Scientist: The target is the YopX protein domain-containing protein from Clostridium: MISFKTMWEDVSGLITREEIDDIEIIEKYKDGFVVRHSEGNCFVNKNDFIDVWCNILYFKEMPKNQIFNGPRESFKYVYAVMKNLPYIKDNAEVIRLVE

The starting nanobody, numbered sequentially along its chain, is: EVQLVESGGGLVQAGGSLRLFCAASGFTDNDHTMAWLRQAPGKRREWVADIMAIGYPRYADSVKDRFTISRDNAKNTVSLQMNSLKPEDTAIYFCARMDPDNDGLVLTLENIYGYWGQGTQVTVSS

Here is the predicted structure of the unmutated complex.
Amino acid sequence: MISFKTMWEDVSGLITREEIDDIEIIEKYKDGFVVRHSEGNCFVNKNDFIDVWCNILYFKEMPKNQIFNGPRESFKYVYAVMKNLPYIKDNAEVIRLVE
Amino acid sequence: EVQLVESGGGLVQAGGSLRLFCAASGFTDNDHTMAWLRQAPGKRREWVADIMAIGYPRYADSVKDRFTISRDNAKNTVSLQMNSLKPEDTAIYFCARMDPDNDGLVLTLENIYGYWGQGTQVTVSS
Repeated sequence: MISFKTMWEDVSGLITREEIDDIEIIEKYKDGFVVRHSEGNCFVNKNDFIDVWCNILYFKEMPKNQIFNGPRESFKYVYAVMKNLPYIKDNAEVIRLVE
Repeated sequence: EVQLVESGGGLVQAGGSLRLFCAASGFTDNDHTMAWLRQAPGKRREWVADIMAIGYPRYADSVKDRFTISRDNAKNTVSLQMNSLKPEDTAIYFCARMDPDNDGLVLTLENIYGYWGQGTQVTVSS
């Protein structure tokens, strides 16, 4: 089982070394990053990742409807990063852990 | 106390191969990303490759398809197989272990690593 600590380390490496498709990261911090947006920049923090990660762990998947049409603007940026992790499976309806 | 010690550097002709090794000691676990970085004379240190705790490797575009990173958690070693070497690969190569909880507030390529080896020289002649 992959811990949140390990996942967050992998995310830190991703955002530091490479550009993430679909989003423009303009500032990078140990506990989050800033994404450029036309209506104002968005700070995406570690707690946003905790919330999505816990959803995936508890239900084995998270519906894209909850990501894109849910109450949190940040979730779509969490998804844009997480889909680049080798243990995340991304399809049309959900994201989930690779078994 | 954690130590990282690189070996395997040397002088090689263009088109040749070298294998670098990094021996890690003092670790209590193997759940951290390990990396190779390099610094050519007069240049900033650059990332070359890393390998996640789960064994997933990643490479800089300049070395993709020529270099292979691997790890042996039983021996606490990380290696970098370097094939088809070019003169522009000449640099000091450093082994590093990720630790994003170090003192820096702003996340940079240099400060996501909390432990570094002394480096091993690789020289590729034409």

Colleague: All structures and effects on binding here are computational predictions, not measurements.

Scientist: What does Y56E, in CDR2, do to the binder's affinity for the target?

Colleague: Nothing meaningful; predicted affinity holds steady. The tyrosine rests against the target's loop residue P86, and glutamate keeps that contact, presumably through the carbon portion of its side chain. The starting design remains the current lead.

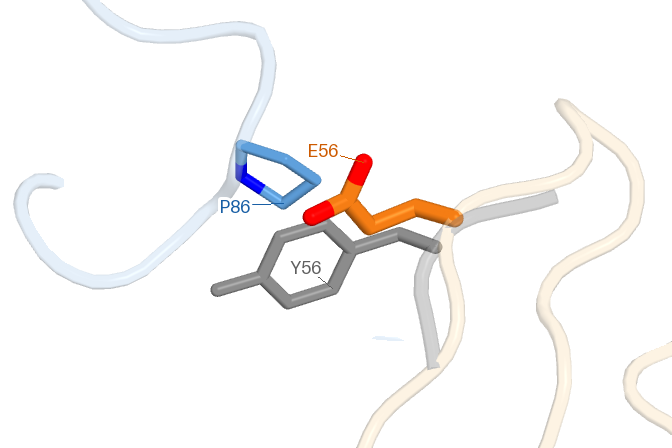
Y56E beside target P86, with the old side chain in gray, the new one in orange and the target in blue. Here and below, any dashes link polar atoms that lie close in one sampled model; the text follows the consensus of the predictions, so the two can differ.

Scientist: True or false: P100V, in CDR3, makes the nanobody a weaker binder.

Colleague: False, it is predicted to bind more strongly. Proline touches target E9 and makes a backbone hydrogen bond to target K30. Valine gives up that bond but sits against both E9 and S12 on the target's helix, while binder D101 gains a salt bridge to target K5. A small branched side chain may fit the helix better, or removing proline may let the loop settle. This design becomes the current lead.

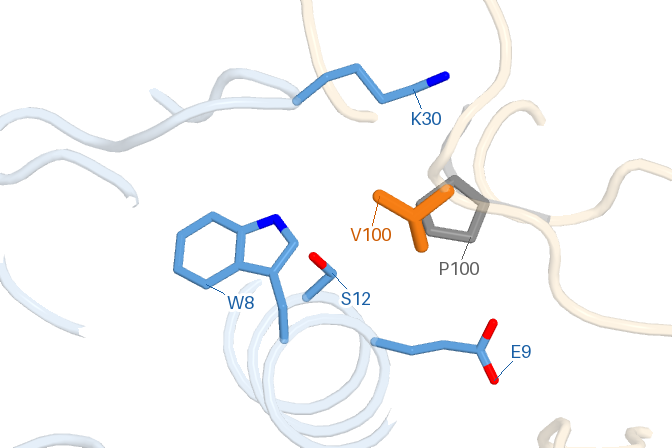
P100V with target W8, E9, S12 and K30.

Scientist: Tell me whether L105P+L109I, both in CDR3, raises, lowers or preserves binding.

Colleague: It preserves predicted binding. Binder position 105 bonds to target K30 backbone to backbone, and proline retains that bond. Isoleucine at 109 lies closer against target T16 and R17, which leucine only grazes, but binder D101 loses its salt bridge to target K5. Neither change is kept.

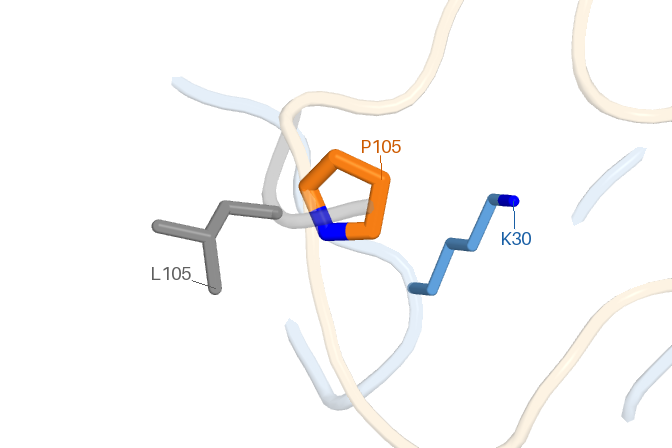
L105P next to target K30.

Scientist: What does D101Q, in CDR3, do to affinity?

Colleague: Computed affinity stays about level. Glutamine loses the salt bridge to target K5 and only brushes target K30. Meanwhile binder D103 pairs with K30, and binder V100 gains a backbone hydrogen bond to target E9, which may compensate. The current lead stands.

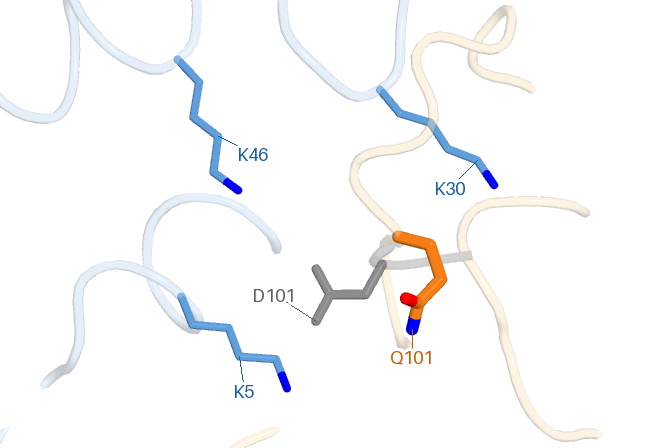
D101Q among target K5, K30 and K46.

Scientist: True or false: D31S, in the binder's CDR1, weakens binding.

Colleague: False; modelled binding barely shifts. The aspartate only skims target T6 and E9, and serine skims T6, so there seems little to lose in this pose. The current lead keeps its aspartate.

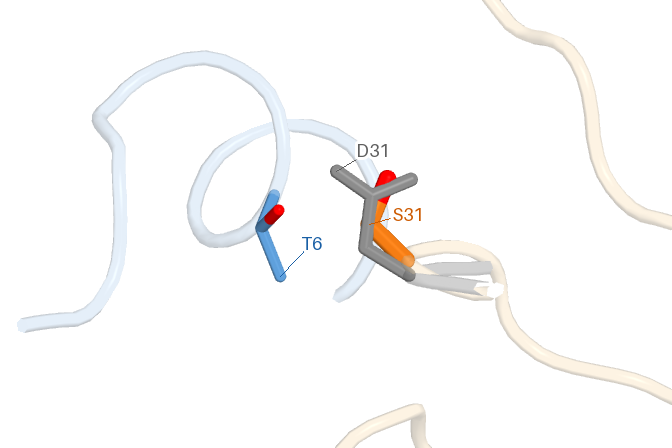
Binder D31S near target T6.

Scientist: Does Y56F raise, lower or preserve binding?

Colleague: It is predicted to preserve it. Phenylalanine lies against target P86 as tyrosine does, suggesting that the hydroxyl adds little. Tyrosine stays.

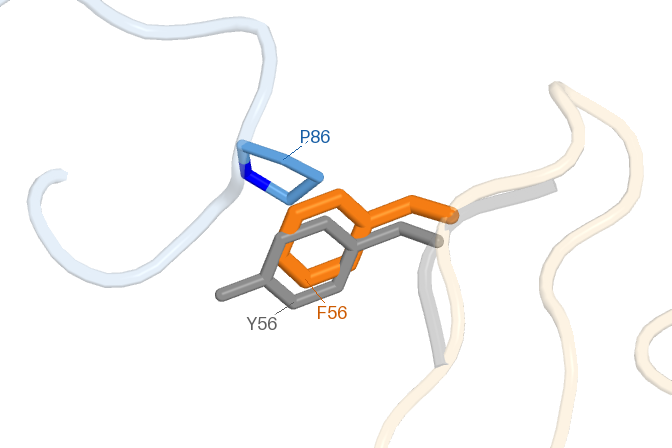
Y56F beside target P86.

Scientist: And what does Y56G do to affinity?

Colleague: It lowers predicted affinity. Glycine has no side chain to reach target P86, and binder I54 loses contact with target Y87. In CDR3, D101 switches from target K5 to K30, and N102 gains a hydrogen bond to target K46. Since glutamate and phenylalanine are both tolerated, position 56 seems to need some side chain against P86, though not necessarily a ring. The change is dropped.

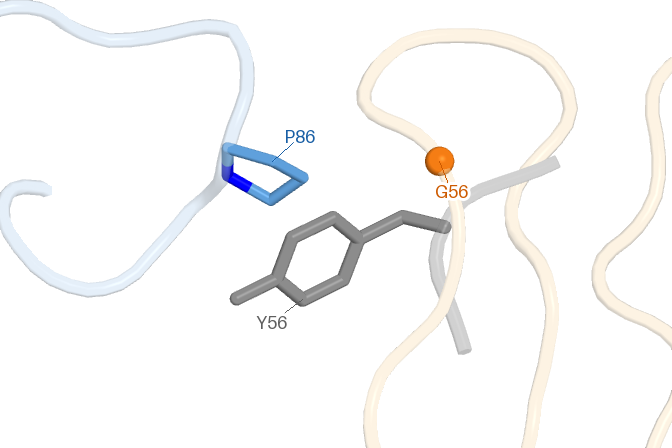
Y56G with target P86.

Scientist: True or false: D50M, in CDR2, makes it a weaker binder.

Colleague: True, it is predicted to be far weaker. Aspartate forms a salt bridge with the target's helical R17, and neutral methionine cannot replace that charge pairing. This is the likely cause, but the variant cannot be placed reliably on the target, so its contacts are unknown. D50 stays.

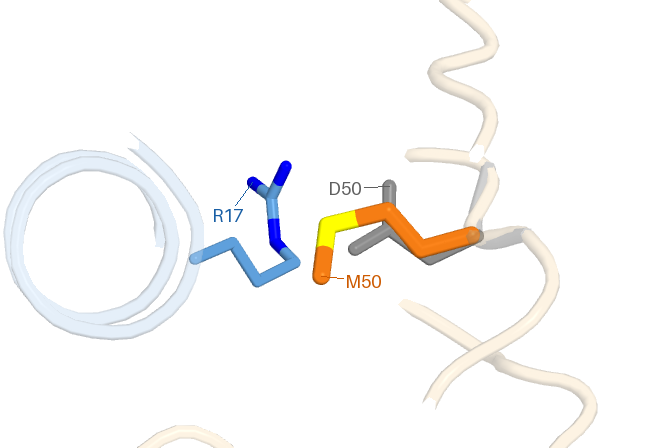
D50M laid onto the earlier design's pose, with target R17.

Scientist: Tell me whether H32Y+D50Y, in CDR1 and CDR2, raises, lowers or preserves binding.

Colleague: It lowers predicted binding sharply. In the current lead, H32 touches and hydrogen-bonds to target E9, while D50 pairs with target R17. With the two tyrosines, no trustworthy arrangement emerges. Losing the aspartate could be enough, given D50M, so H32Y cannot be judged separately. Both are discarded.

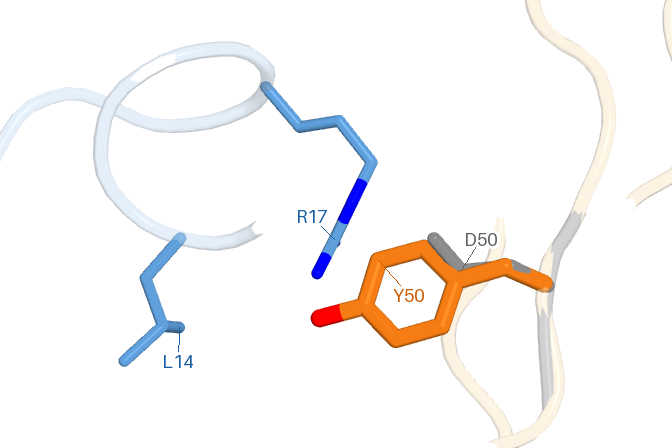
D50Y superimposed on the earlier design's pose, with target L14 and R17.

Scientist: What does R58G+V106E, in CDR2 and CDR3, do to affinity?

Colleague: It raises predicted affinity. Binder R58 hydrogen-bonds to the backbone of target N84, but also puts a positive charge near target R17. Glycine removes both interactions. At 106, valine rests on target Y29, whereas glutamate only grazes K28 and Y29, and binder L107 loses contact with target I15. Relief of repulsion near R17 is a plausible reason, although an acid near K28 could also help, and neither change is tested alone. The pair joins P100V in the current lead.

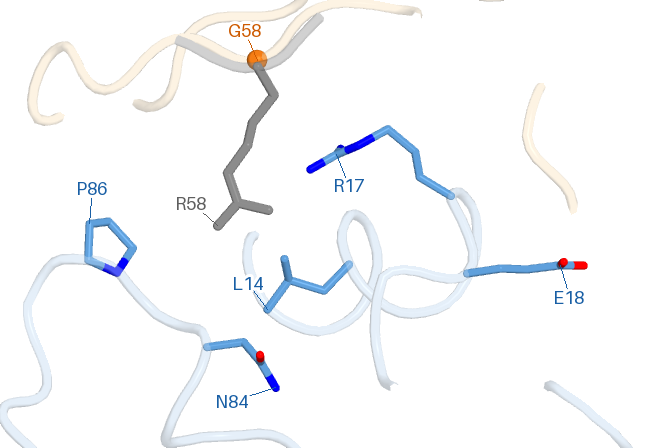
R58G with target L14, R17, E18, N84 and P86.

Scientist: True or false: L105D weakens binding.

Colleague: False; computed binding hardly moves. Aspartate keeps the backbone bond to target K30 and also leans against that residue. Binder D103 gains a salt bridge to target K46 but comes up against the like-charged target D31, so those effects may cancel. The current lead is unchanged.

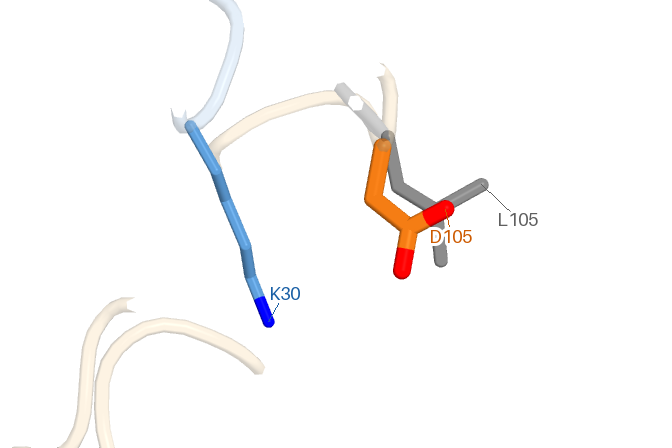
L105D next to target K30.

Scientist: Does T33L, in CDR1, raise, lower or preserve binding?

Colleague: It preserves modelled binding. Threonine hydrogen-bonds to target D10 in the current lead. Leucine has no hydroxyl for that, but makes a backbone hydrogen bond to target E9, and binder D99 no longer sits near E9's negative charge. The trade appears even, and threonine stays.

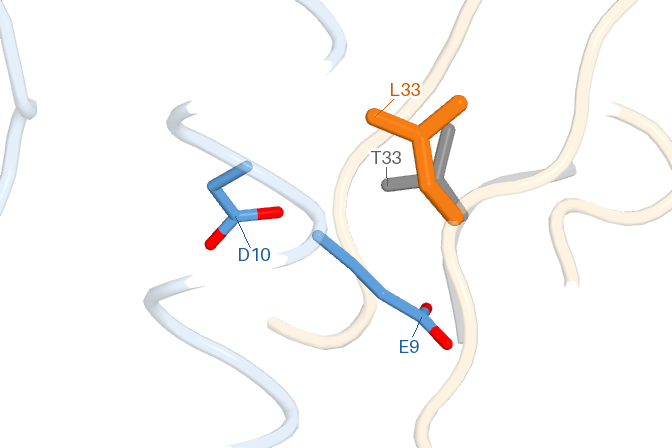
T33L with target E9 and D10.

Scientist: What does N111Y, in CDR3, do to affinity?

Colleague: It is expected to lower it. Asparagine nestles against target K30 and makes a backbone hydrogen bond with it, while tyrosine scarcely reaches it. Binder V100 and L107 also lose contact with K30, and binder D31 loses a backbone bond to target T6. The bulky ring probably disturbs how CDR3 gathers around K30. The change is not kept.

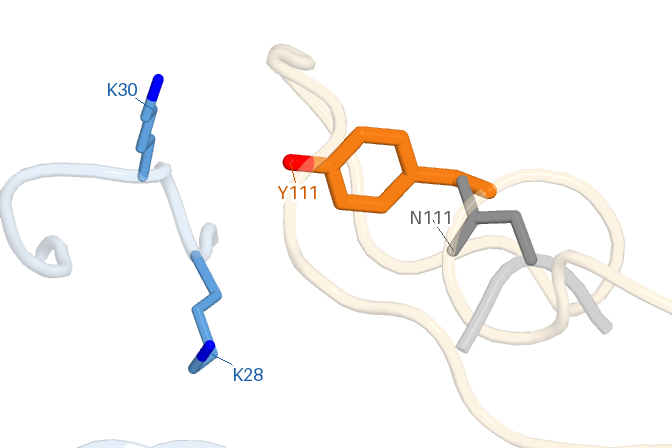
N111Y near target K28 and K30.

Scientist: True or false: L105M makes it a weaker binder.

Colleague: False; predicted binding is much the same. Methionine holds the same backbone bond to target K30 as leucine, proline and aspartate, suggesting that the main chain does the work here. Leucine remains.

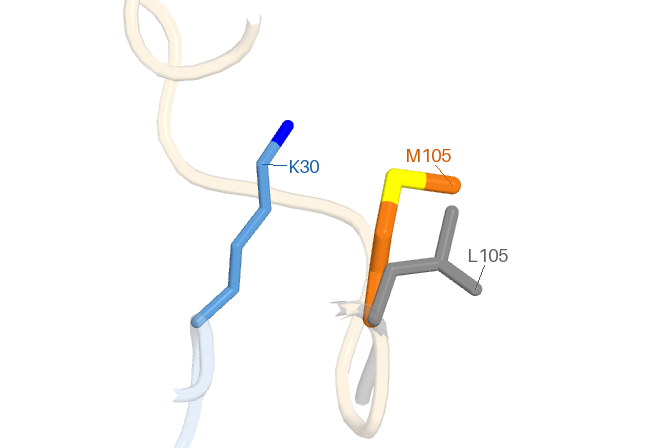
L105M beside target K30.

Scientist: Tell me whether T33K raises, lowers or preserves binding.

Colleague: It lowers computed binding. Like leucine, lysine exchanges the hydrogen bond to target D10 for a backbone bond to E9, but it also brings a positive charge close to target R17. Binder V100 loses contact with E9, while binder L107 regains target I15. Because leucine is tolerated, repulsion is a likelier explanation than the missing hydroxyl. The current lead keeps T33.

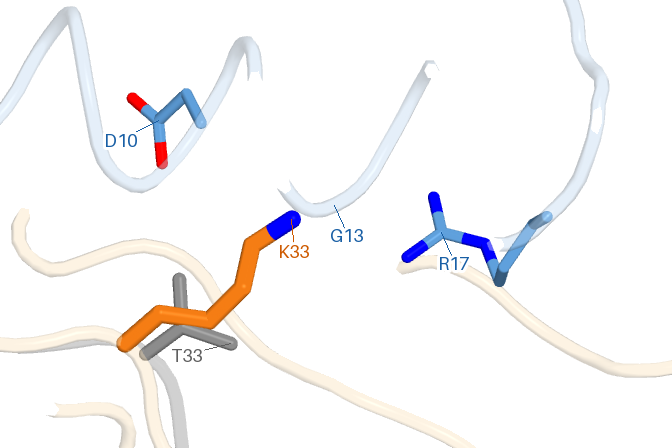
T33K with target D10, G13 and R17.

Scientist: What does M52N, in CDR2, do to affinity?

Colleague: It raises predicted affinity. Methionine lies against target D10 and P86, whereas asparagine sits against T6 and D10 and hydrogen-bonds to D10. A short amide plausibly suits this polar stretch of helix better. CDR1 rearranges its contacts too: binder D31 trades its backbone bond to target T6 for a backbone bond and salt bridge with target K5, while binder H32 and T33 lose their hydrogen bonds to E9 and D10, respectively. This design becomes the current lead.

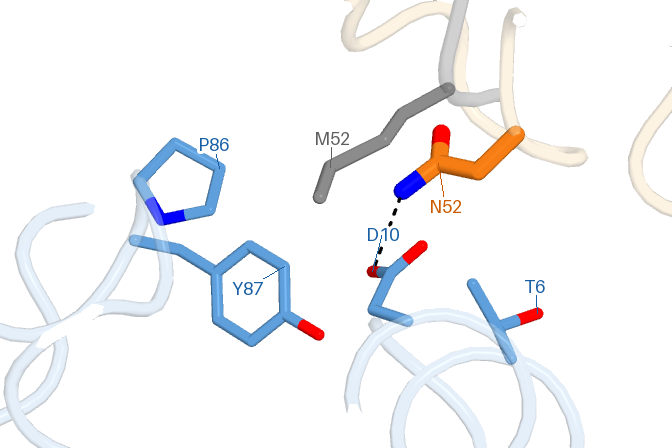
M52N with target T6, D10, P86 and Y87.

Scientist: True or false: M98L+N111Q, both in CDR3, weakens binding.

Colleague: True, predicted binding falls a long way. Leucine at 98 touches target E9 as methionine does, but glutamine at 111 loses the backbone bond to target K30 and finds no lasting partner. Binder D99 also loses its backbone bond to K30, binder D103 leaves target D31, and binder L105 now rests on target W8, S12 and I15, suggesting a rearranged loop. N111Y makes position 111 the natural suspect, but M98L may contribute. Neither is kept.

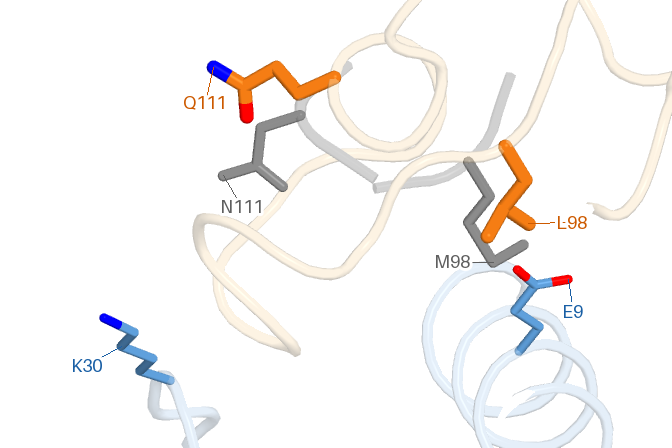
M98L+N111Q with target E9 and K30.

Scientist: Which design comes out best overall?

Colleague: The one carrying M52N+R58G+P100V+V106E. It is predicted to bind far better than the start, and its interface is modelled with confidence: EVQLVESGGGLVQAGGSLRLFCAASGFTDNDHTMAWLRQAPGKRREWVADINAIGYPGYADSVKDRFTISRDNAKNTVSLQMNSLKPEDTAIYFCARMDVDNDGLELTLENIYGYWGQGTQVTVSS

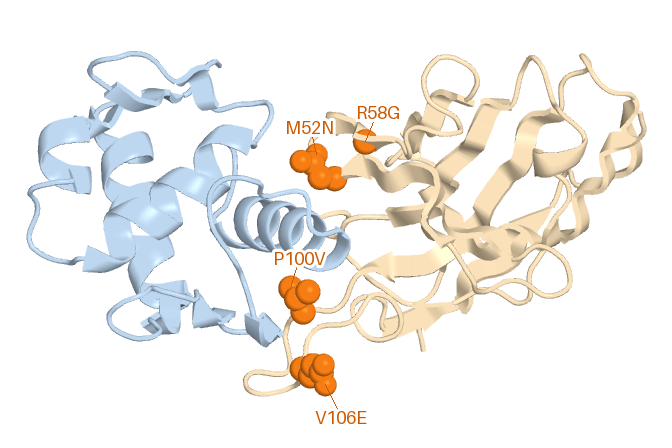
The whole final complex, with the target in pale blue, the binder in pale orange and side chains that differ from the start as orange spheres.

Scientist: So what does this target want from a binder?

Colleague: The predictions favor an acid facing target R17, supplied by binder D50, with framework W47 against the same arginine. Both designs that replace D50 fare very poorly. Positive charge near R17 looks best avoided, judging by T33K and, less directly, the paired change that removes R58.

Along the target's helix from K5 to S12, they favor compact side chains: asparagine at binder position 52 to hydrogen-bond with target D10, and valine over proline at 100. Binder D31, H32 and T33 add polar contacts to target K5 and E9. Binder position 56 needs enough side chain to reach target P86, so tyrosine, phenylalanine and glutamate serve, while glycine falls short.

At target K28 to K30, they favor a CDR3 held by backbone hydrogen bonds, with binder L107 providing nonpolar contact. Binder position 105 accepts very different side chains, but 111 is best left as asparagine, since both designs with a larger residue there lose contacts with K30 and are predicted to bind more weakly.